A tryptophan with a tyrosine right beside it forms a prominent aromatic patch on the helical face of the target, the flagellar protein FliT from Oceanospirillaceae. The starting design, an 89-residue minibinder, laid two helices along this face. Nothing was tested at the bench: all structures and effects on binding are computational predictions.

Target sequence: MAALSISQASELIWELNQTLEDAYWEASSMEEKDRIFNLIQLMMGEYMELLKVSVQDHHYDYEVISTSQEVLLQVMKDLQHAQMSIPRRQRTSVRLASLLNRLTAHMTAP

Starting binder sequence: MSPEEKEELAEEIEEQIEAAQESLRGSRELREALRAAEAEEEDDDDEDDDDEEAAEEEAEELRERIREKFMEIMSQLMEIFQIYIELAQ

Computed backbone of the complex, before any changes:
Amino acid sequence: MAALSISQASELIWELNQTLEDAYWEASSMEEKDRIFNLIQLMMGEYMELLKVSVQDHHYDYEVISTSQEVLLQVMKDLQHAQMSIPRRQRTSVRLASLLNRLTAHMTAP
Amino acid sequence: MSPEEKEELAEEIEEQIEAAQESLRGSRELREALRAAEAEEEDDDDEDDDDEEAAEEEAEELRERIREKFMEIMSQLMEIFQIYIELAQ
């Protein structure tokens, strides 16, 4: 897949954060809530670091800033596997799966 | 926009990001308190209904505070993004 620009990554991460919040309140078990909350923390932190970089120079392709790419990828994969339980709202589940797939596909490209 | 105005906006963005980071840390503290409150609910044998009801009320208050904190963080980030848009022009 083509590399993401800083602007494209910002948009994707913002939408992911909003969708994760919906999923957090729709989750029925504390285990599901914990996994979603952990990813919210990572993605909100990443968004904040992305804004700092964007103020100075947004010419670069997006790369994970706030943590290692391997850590972030593992947290997203764990959530994707746990999401095999059906969330309360199908719209939220479909949107979350789409956003996670788009972001993880970028990270797993060579 | 003048170079001085750009620098002032950039400094404002950094200050607001620091505030948002503090709010994010606050949400972690609220989550830990919620986990403790929910663990007391689960570990309760239902031998004392008054204690169980108080634990449920505490947990519900913490859930509302977390919801408010999430809304606060998203609002902070939206304001920062608007300043960024002004800088990009």

The binder's first helix passed the target's Asp34, Phe37, Gln41 and Met48, while its second ran from the target's Trp25 past Trp14 to Val55. Every edit was made in the binder and compared with the running best, initially the starting design.

## Design 1: Leu34Tyr and Arg63Ser

Leu34, in the first helix, grazed the target's Tyr24, and Arg63, in the second, rested on its Trp25. With both replaced, the design ranked level with the start and was not kept. Tyr34 reached the target's Met30, while Ser63 only brushed Lys33. Binder residues Ile66 and Phe70 left Trp25 but found other contacts, so gains and losses may have cancelled.

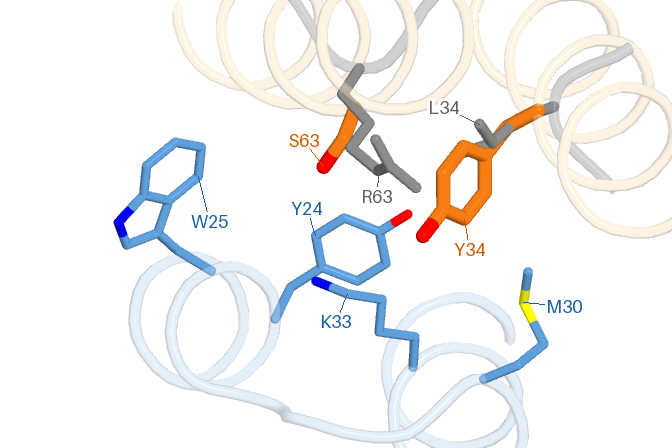
Leu34Tyr and Arg63Ser, with old side chains in gray, new ones in orange, and the target's Tyr24, Trp25, Met30 and Lys33 in blue. Each close-up shows one of several predicted models, with close polar atoms joined by dashes; the text counts only contacts that most of the models share.

## Design 2: Ala20Gly and Tyr84Ser

Ala20, in the first helix, lay against the target's Met48, and Tyr84, late in the second, covered its Ser54 and Val55. The pair underperformed badly in silico. The binder could no longer be placed reliably. Both edits removed packing surface, and glycine tends to destabilize helices, so either could have been responsible.

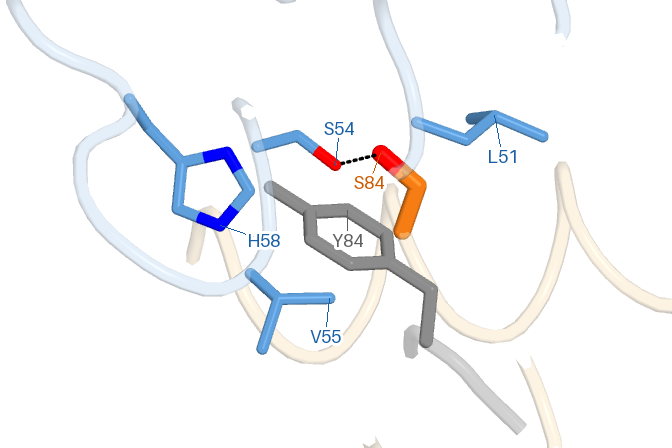
Tyr84Ser with the target's Leu51, Ser54, Val55 and His58.

## Design 3: Arg31Phe and Ile73Val

Arg31, in the first helix, made a salt bridge with the target's Asp34, hydrogen-bonded to Asn38 and leaned on Phe37. Ile73, in the second, touched the target's Met44. This design ranked far lower. Val73 still reached Met44, and Phe31 nestled among the target's Tyr24, Met30, Lys33, Asp34 and Phe37. Leaving Asp34 beside a ring that cannot pair with its charge was plausibly costly, though neither edit was tried alone.

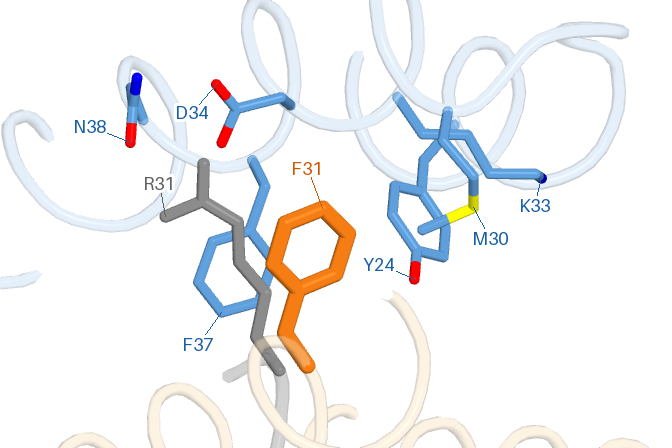
Arg31Phe with the target's Tyr24, Met30, Lys33, Asp34, Phe37 and Asn38.

## Design 4: Ile66Leu

Ile66, in the second helix, sat against the target's Trp25. Its isomer leucine outperformed it in silico, and this design became the running best. Leu66 touched both Tyr24 and Trp25 of the target, although binder Tyr84 slipped off Val55. Leucine branches farther from the backbone, which probably helped it span both rings, and it also suits helices better.

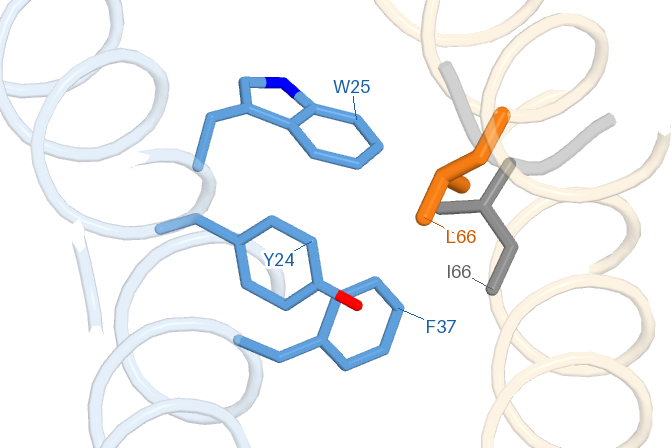
Ile66Leu with the target's Tyr24, Trp25 and Phe37.

## Design 5: Leu24Lys and Arg63Ser

Leu24, in the first helix, fitted among the target's Gln41, Met44 and Met48, while Arg63 still rested on its Trp25. Together the edits ranked lower than the running best. Lys24 hydrogen-bonded to Gln41 but lost Met48, and Ser63 scarcely reached Trp25. Since Arg63Ser had appeared earlier without a net penalty, suspicion fell on the charge placed beside the methionines.

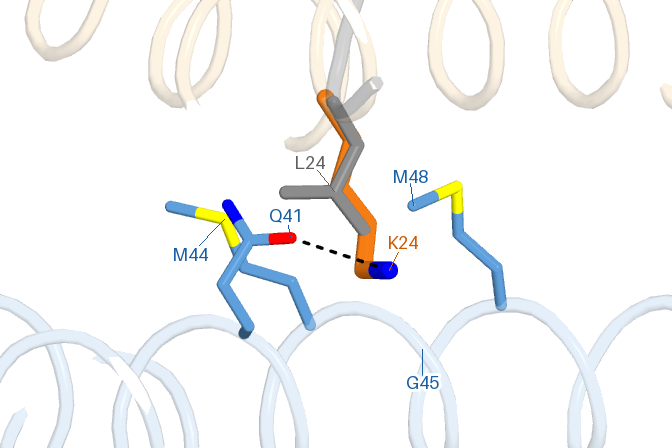
Leu24Lys with the target's Gln41, Met44, Gly45 and Met48.

## Design 6: Arg35Asp and Phe70Arg

Arg35, in the first helix, touched the target's Met30 and paired with its Asp34. Phe70, in the second, contacted the target's Glu21, Trp25, Phe37 and Ile40. The design underperformed in silico. Asp35 put a negative charge next to Asp34, while Arg70 formed a salt bridge with Glu21 but left Trp25 and Phe37. Repulsion and lost aromatic packing may both have contributed.

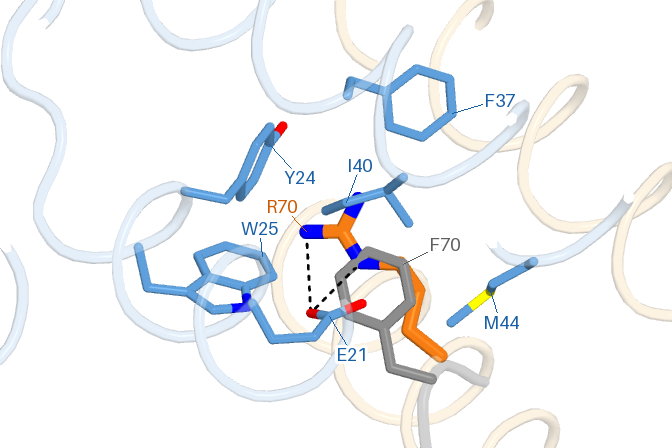
Phe70Arg with the target's Glu21, Tyr24, Trp25, Phe37, Ile40 and Met44.

## Design 7: Ser27Phe and Met74Lys

Ser27, in the first helix, hydrogen-bonded to the target's Gln41. Met74, in the second, lay against the target's Trp14, Asn17 and Met44. The combination ranked higher and joined Ile66Leu in the running best.

Phe27 covered the target's hydrophobic Phe37, Ile40 and Met44, while binder Phe70 traded Phe37 for Met44. Lys74 stayed on Trp14 and added a salt bridge to the target's Glu21, a natural role for a hydrocarbon chain with a charged tip. Either edit, or both, could explain the gain.

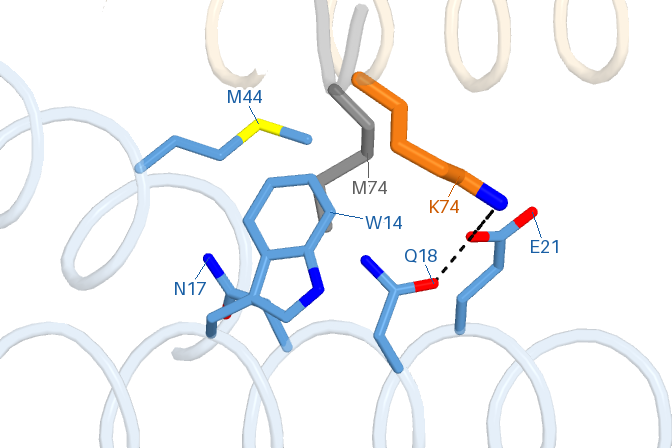
Met74Lys with the target's Trp14, Asn17, Gln18, Glu21 and Met44.

## Design 8: Leu24Lys

Leu24 still contacted the target's Gln41, Met44 and Met48, and this time it was replaced alone. Lysine underperformed leucine in silico. It hydrogen-bonded to the side chain and backbone of Gln41, but both it and binder Ala20 lost Met48, and binder Gln21 and Arg28 lost their hydrogen bonds. The new polar contacts apparently could not repay those losses.

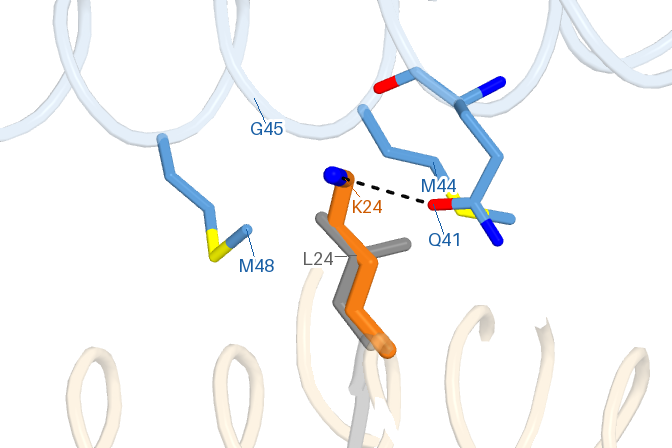
Leu24Lys with the target's Gln41, Met44, Gly45 and Met48.

## Design 9: Phe27Met and Phe81Leu

Phe27 covered the target's Phe37, Ile40 and Met44, and Phe81, in the second helix, met its Ser10 and Leu51. Exchanging both rings gave a lower-ranked design. Met27 missed Ile40, and Leu81 only skimmed the target's Tyr47 and Leu51. Both replacements were hydrophobic, suggesting that size and shape mattered at one or both positions.

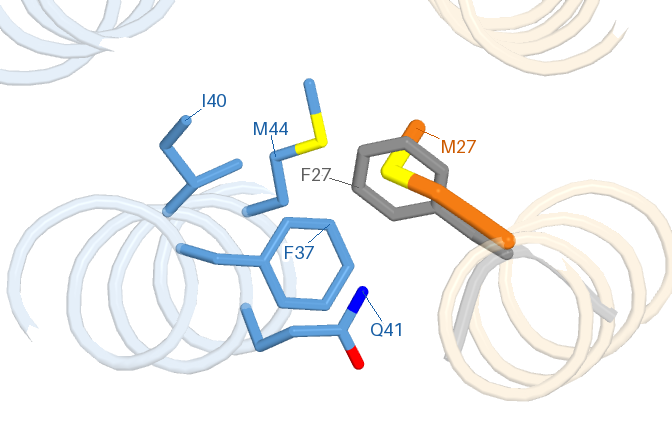
Phe27Met with the target's Phe37, Ile40, Gln41 and Met44.

## Design 10: Leu24Lys and Met78Ile

Leu24 occupied its site by the target's Gln41, Met44 and Met48, and Met78, in the second helix, touched the target's Trp14. This pairing ranked far below the running best. Lys24 again gave up Met48 while bonding to Gln41, and Ile78 kept Trp14. The drop exceeded that for Leu24Lys alone, hinting at an added cost from isoleucine that its contacts did not explain.

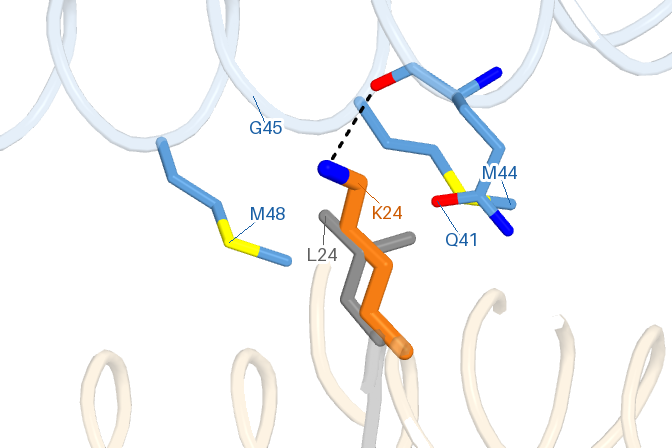
Leu24Lys with the target's Gln41, Met44, Gly45 and Met48.

## Design 11: Phe81His

Phe81 lay against the target's Ser10 and Leu51. With histidine there, the design underperformed by a wide margin in silico. His81 hydrogen-bonded to the target's Tyr47 but lost both original contacts, and binder Arg63 came off Trp25. The smaller, more polar ring was probably a poor cover for Leu51.

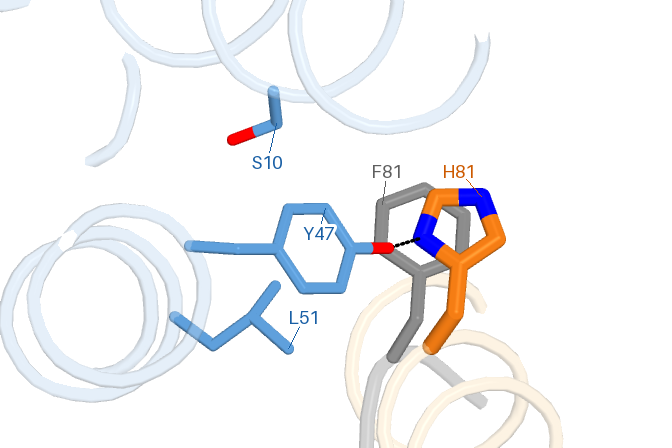
Phe81His with the target's Ser10, Tyr47 and Leu51.

## Design 12: Tyr84Pro

In the running best, Tyr84 spanned the target's Ile6, Leu51 and Ser54. The proline version ranked lower. Pro84 retained only Ser54, so lost hydrophobic contact was a likely cause. Proline also lacks the backbone hydrogen that helical bonding requires.

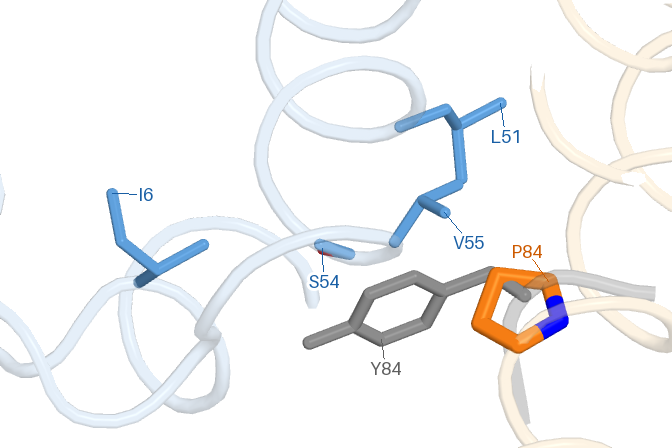
Tyr84Pro with the target's Ile6, Leu51, Ser54 and Val55.

## Design 13: Arg35Lys

Arg35 touched the target's Met30 and formed a salt bridge with its Asp34. Lysine left the ranking essentially unchanged, and arginine stayed. Lys35 lost Met30 but preserved the salt bridge, suggesting that positive charge mattered more than which side chain supplied it.

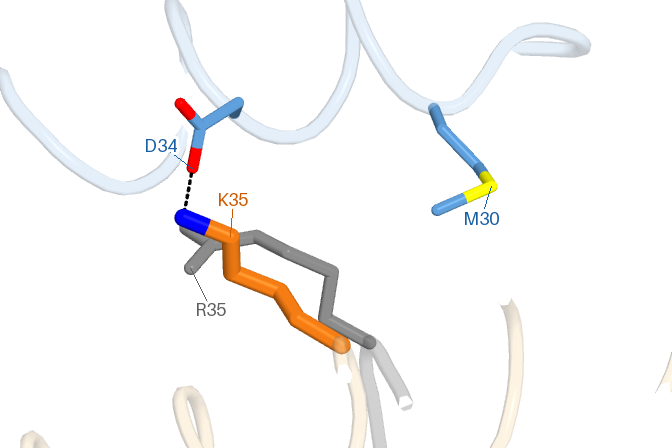
Arg35Lys with the target's Met30 and Asp34.

## Design 14: Ile13Phe

Ile13, early in the first helix, contacted the target's Val55. The edited design ranked alongside the running best without replacing it. Phe13 additionally reached the target's Leu51 and Lys52, but binder Leu24 lost Met48 and Phe70 lost Met44. Extra packing at the edge may have been offset in the center.

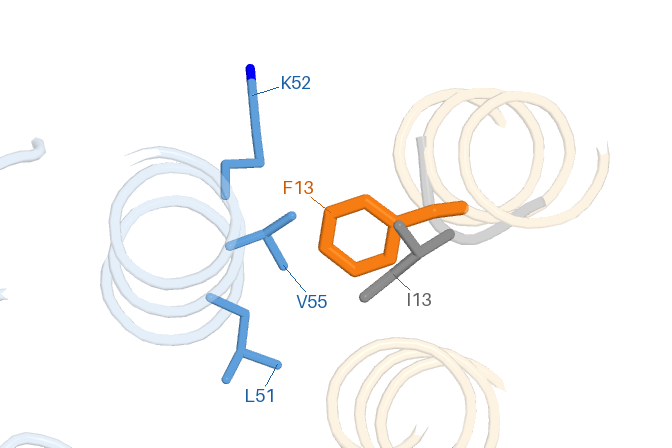
Ile13Phe with the target's Leu51, Lys52 and Val55.

## Design 15: Phe81Tyr

This edit added a hydroxyl to Phe81, the ring against the target's Ser10 and Leu51. The two versions performed comparably in silico, and phenylalanine was retained. Tyr81 lost Ser10 but, unlike histidine, held on to Leu51, which pointed to Leu51 as the more important partner.

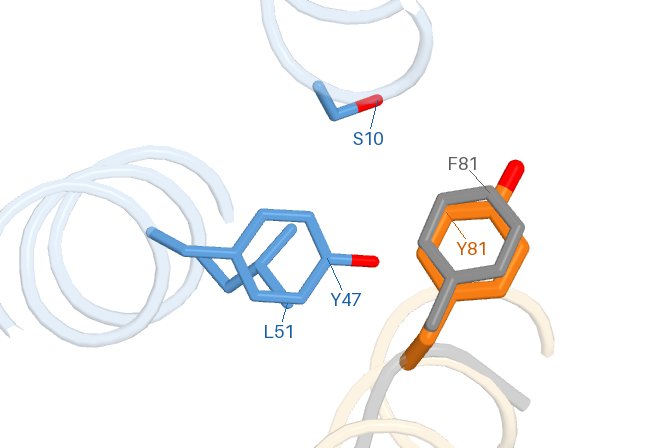
Phe81Tyr with the target's Ser10, Tyr47 and Leu51.

## Design 16: Phe70Arg

Phe70 now contacted the target's Glu21, Trp25, Ile40 and Met44. Arginine, introduced alone, ranked much lower. Arg70 touched only the target's Tyr24, with no salt bridge to Glu21, and binder Phe27 lost Ile40 and Met44. The two phenylalanines seemed to form a shared hydrophobic cluster that the charge disrupted.

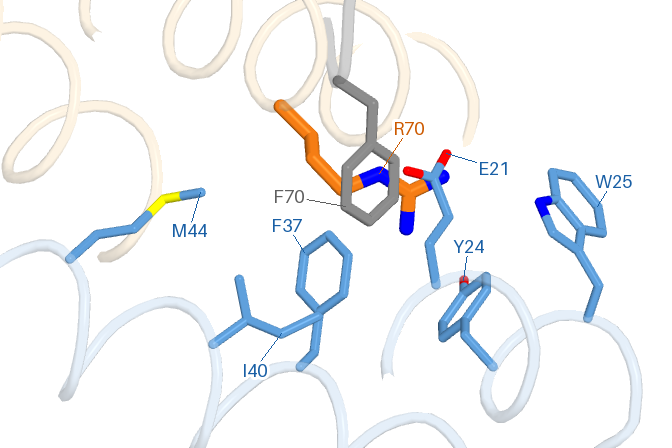
Phe70Arg with the target's Glu21, Tyr24, Trp25, Phe37, Ile40 and Met44.

## Design 17: Glu38Ser and Tyr84Met

Glu38, in the first helix, paired with the target's Lys33, while Tyr84 covered its Ile6, Leu51 and Ser54. In silico, the result underperformed severely. Ser38 lost the salt bridge and just grazed the target's Met30, Met84 missed Ile6, and binder Arg31 let go of Tyr24. Weakening both ends of the interface may explain the drop, but the edits' shares could not be separated.

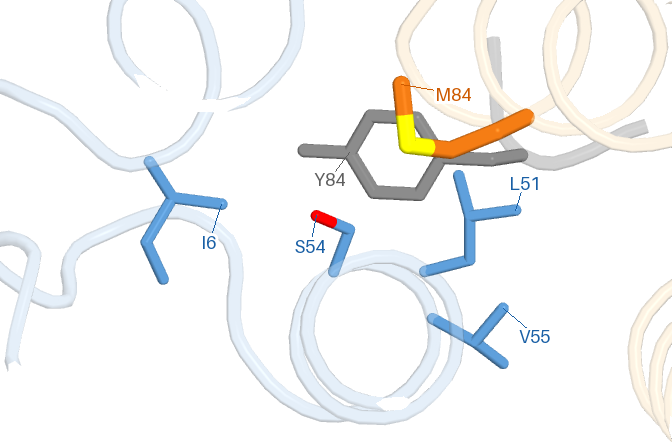
Tyr84Met with the target's Ile6, Leu51, Ser54 and Val55.

## Design 18: Arg28Leu

Arg28, in the first helix, hydrogen-bonded to the target's Gln41. The design ranked neither clearly higher nor lower, so the edit was not carried forward. Leu28 lay against the target's Phe37 and Gln41, and this packing apparently compensated for the missing bond.

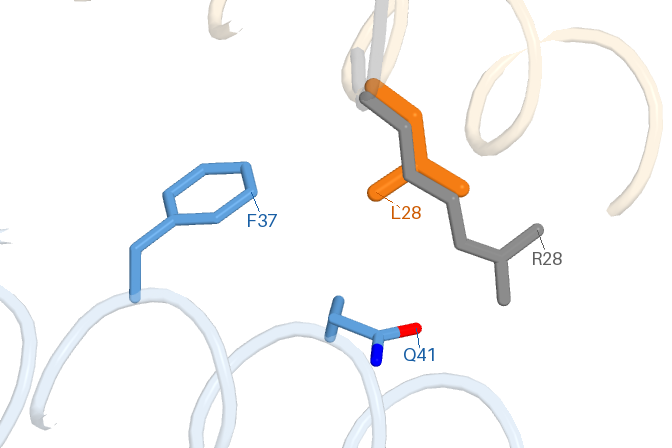
Arg28Leu with the target's Phe37 and Gln41.

## Design 19: Arg67Trp

Arg67, in the second helix, rested on the target's Trp25. Tryptophan underperformed it in silico. Trp67 contacted the target's Glu21, Tyr24, Trp25 and Phe37, but the binder shifted, Phe27 lost Ile40 and Met44, and Arg28 lost its bond to Gln41. The bulky ring probably gained its contacts by displacing better ones.

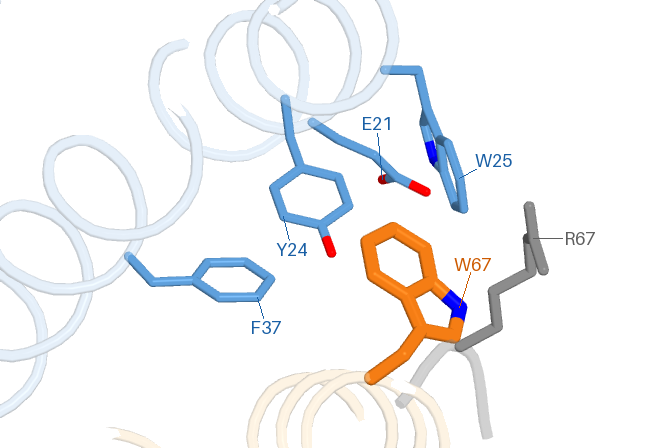
Arg67Trp with the target's Glu21, Tyr24, Trp25 and Phe37.

## The overall best

Design 7, carrying Ser27Phe, Ile66Leu and Met74Lys, ranked far higher than the start, and its interface was predicted with confidence.

Final binder sequence: MSPEEKEELAEEIEEQIEAAQESLRGFRELREALRAAEAEEEDDDDEDDDDEEAAEEEAEELRERLREKFMEIKSQLMEIFQIYIELAQ

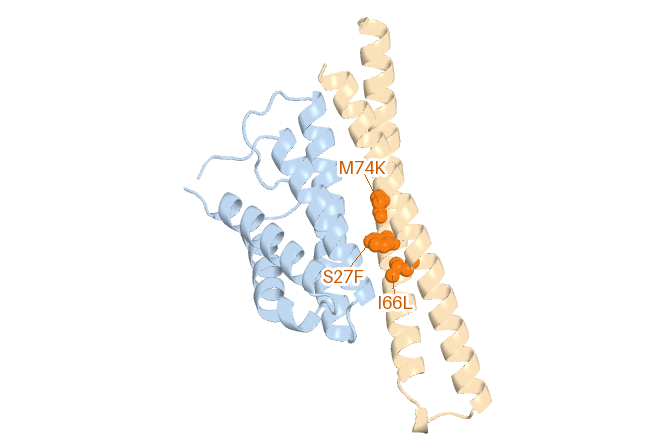
The final complex, with the target in pale blue, the binder in pale orange, and side chains that differ from the start as orange spheres.

## What the target wants

The predictions favored a hydrophobic center: binder Leu24 against the target's Met44 and Met48, Phe27 and Phe70 together over Ile40 and Met44, and Leu66 across Tyr24 and Trp25. Farther along, they favored phenylalanine or tyrosine at binder position 81 against the target's Leu51, with Tyr84 reaching Ile6.

Around this center, the higher-ranked designs matched charges: binder Arg31 and either arginine or lysine at position 35 faced the target's Asp34, Glu38 faced Lys33, and Lys74 faced Glu21. Support for Phe27, Arg31, Glu38 and Lys74 came only from paired edits. Binder positions 13 and 28 tolerated the hydrophobic alternatives tried.

The predictions disfavored positive charge at binder positions 24 and 70, histidine at 81, proline at 84 and tryptophan at 67. A new hydrogen bond or a larger side chain did not improve predicted binding when it came at the expense of existing hydrophobic packing.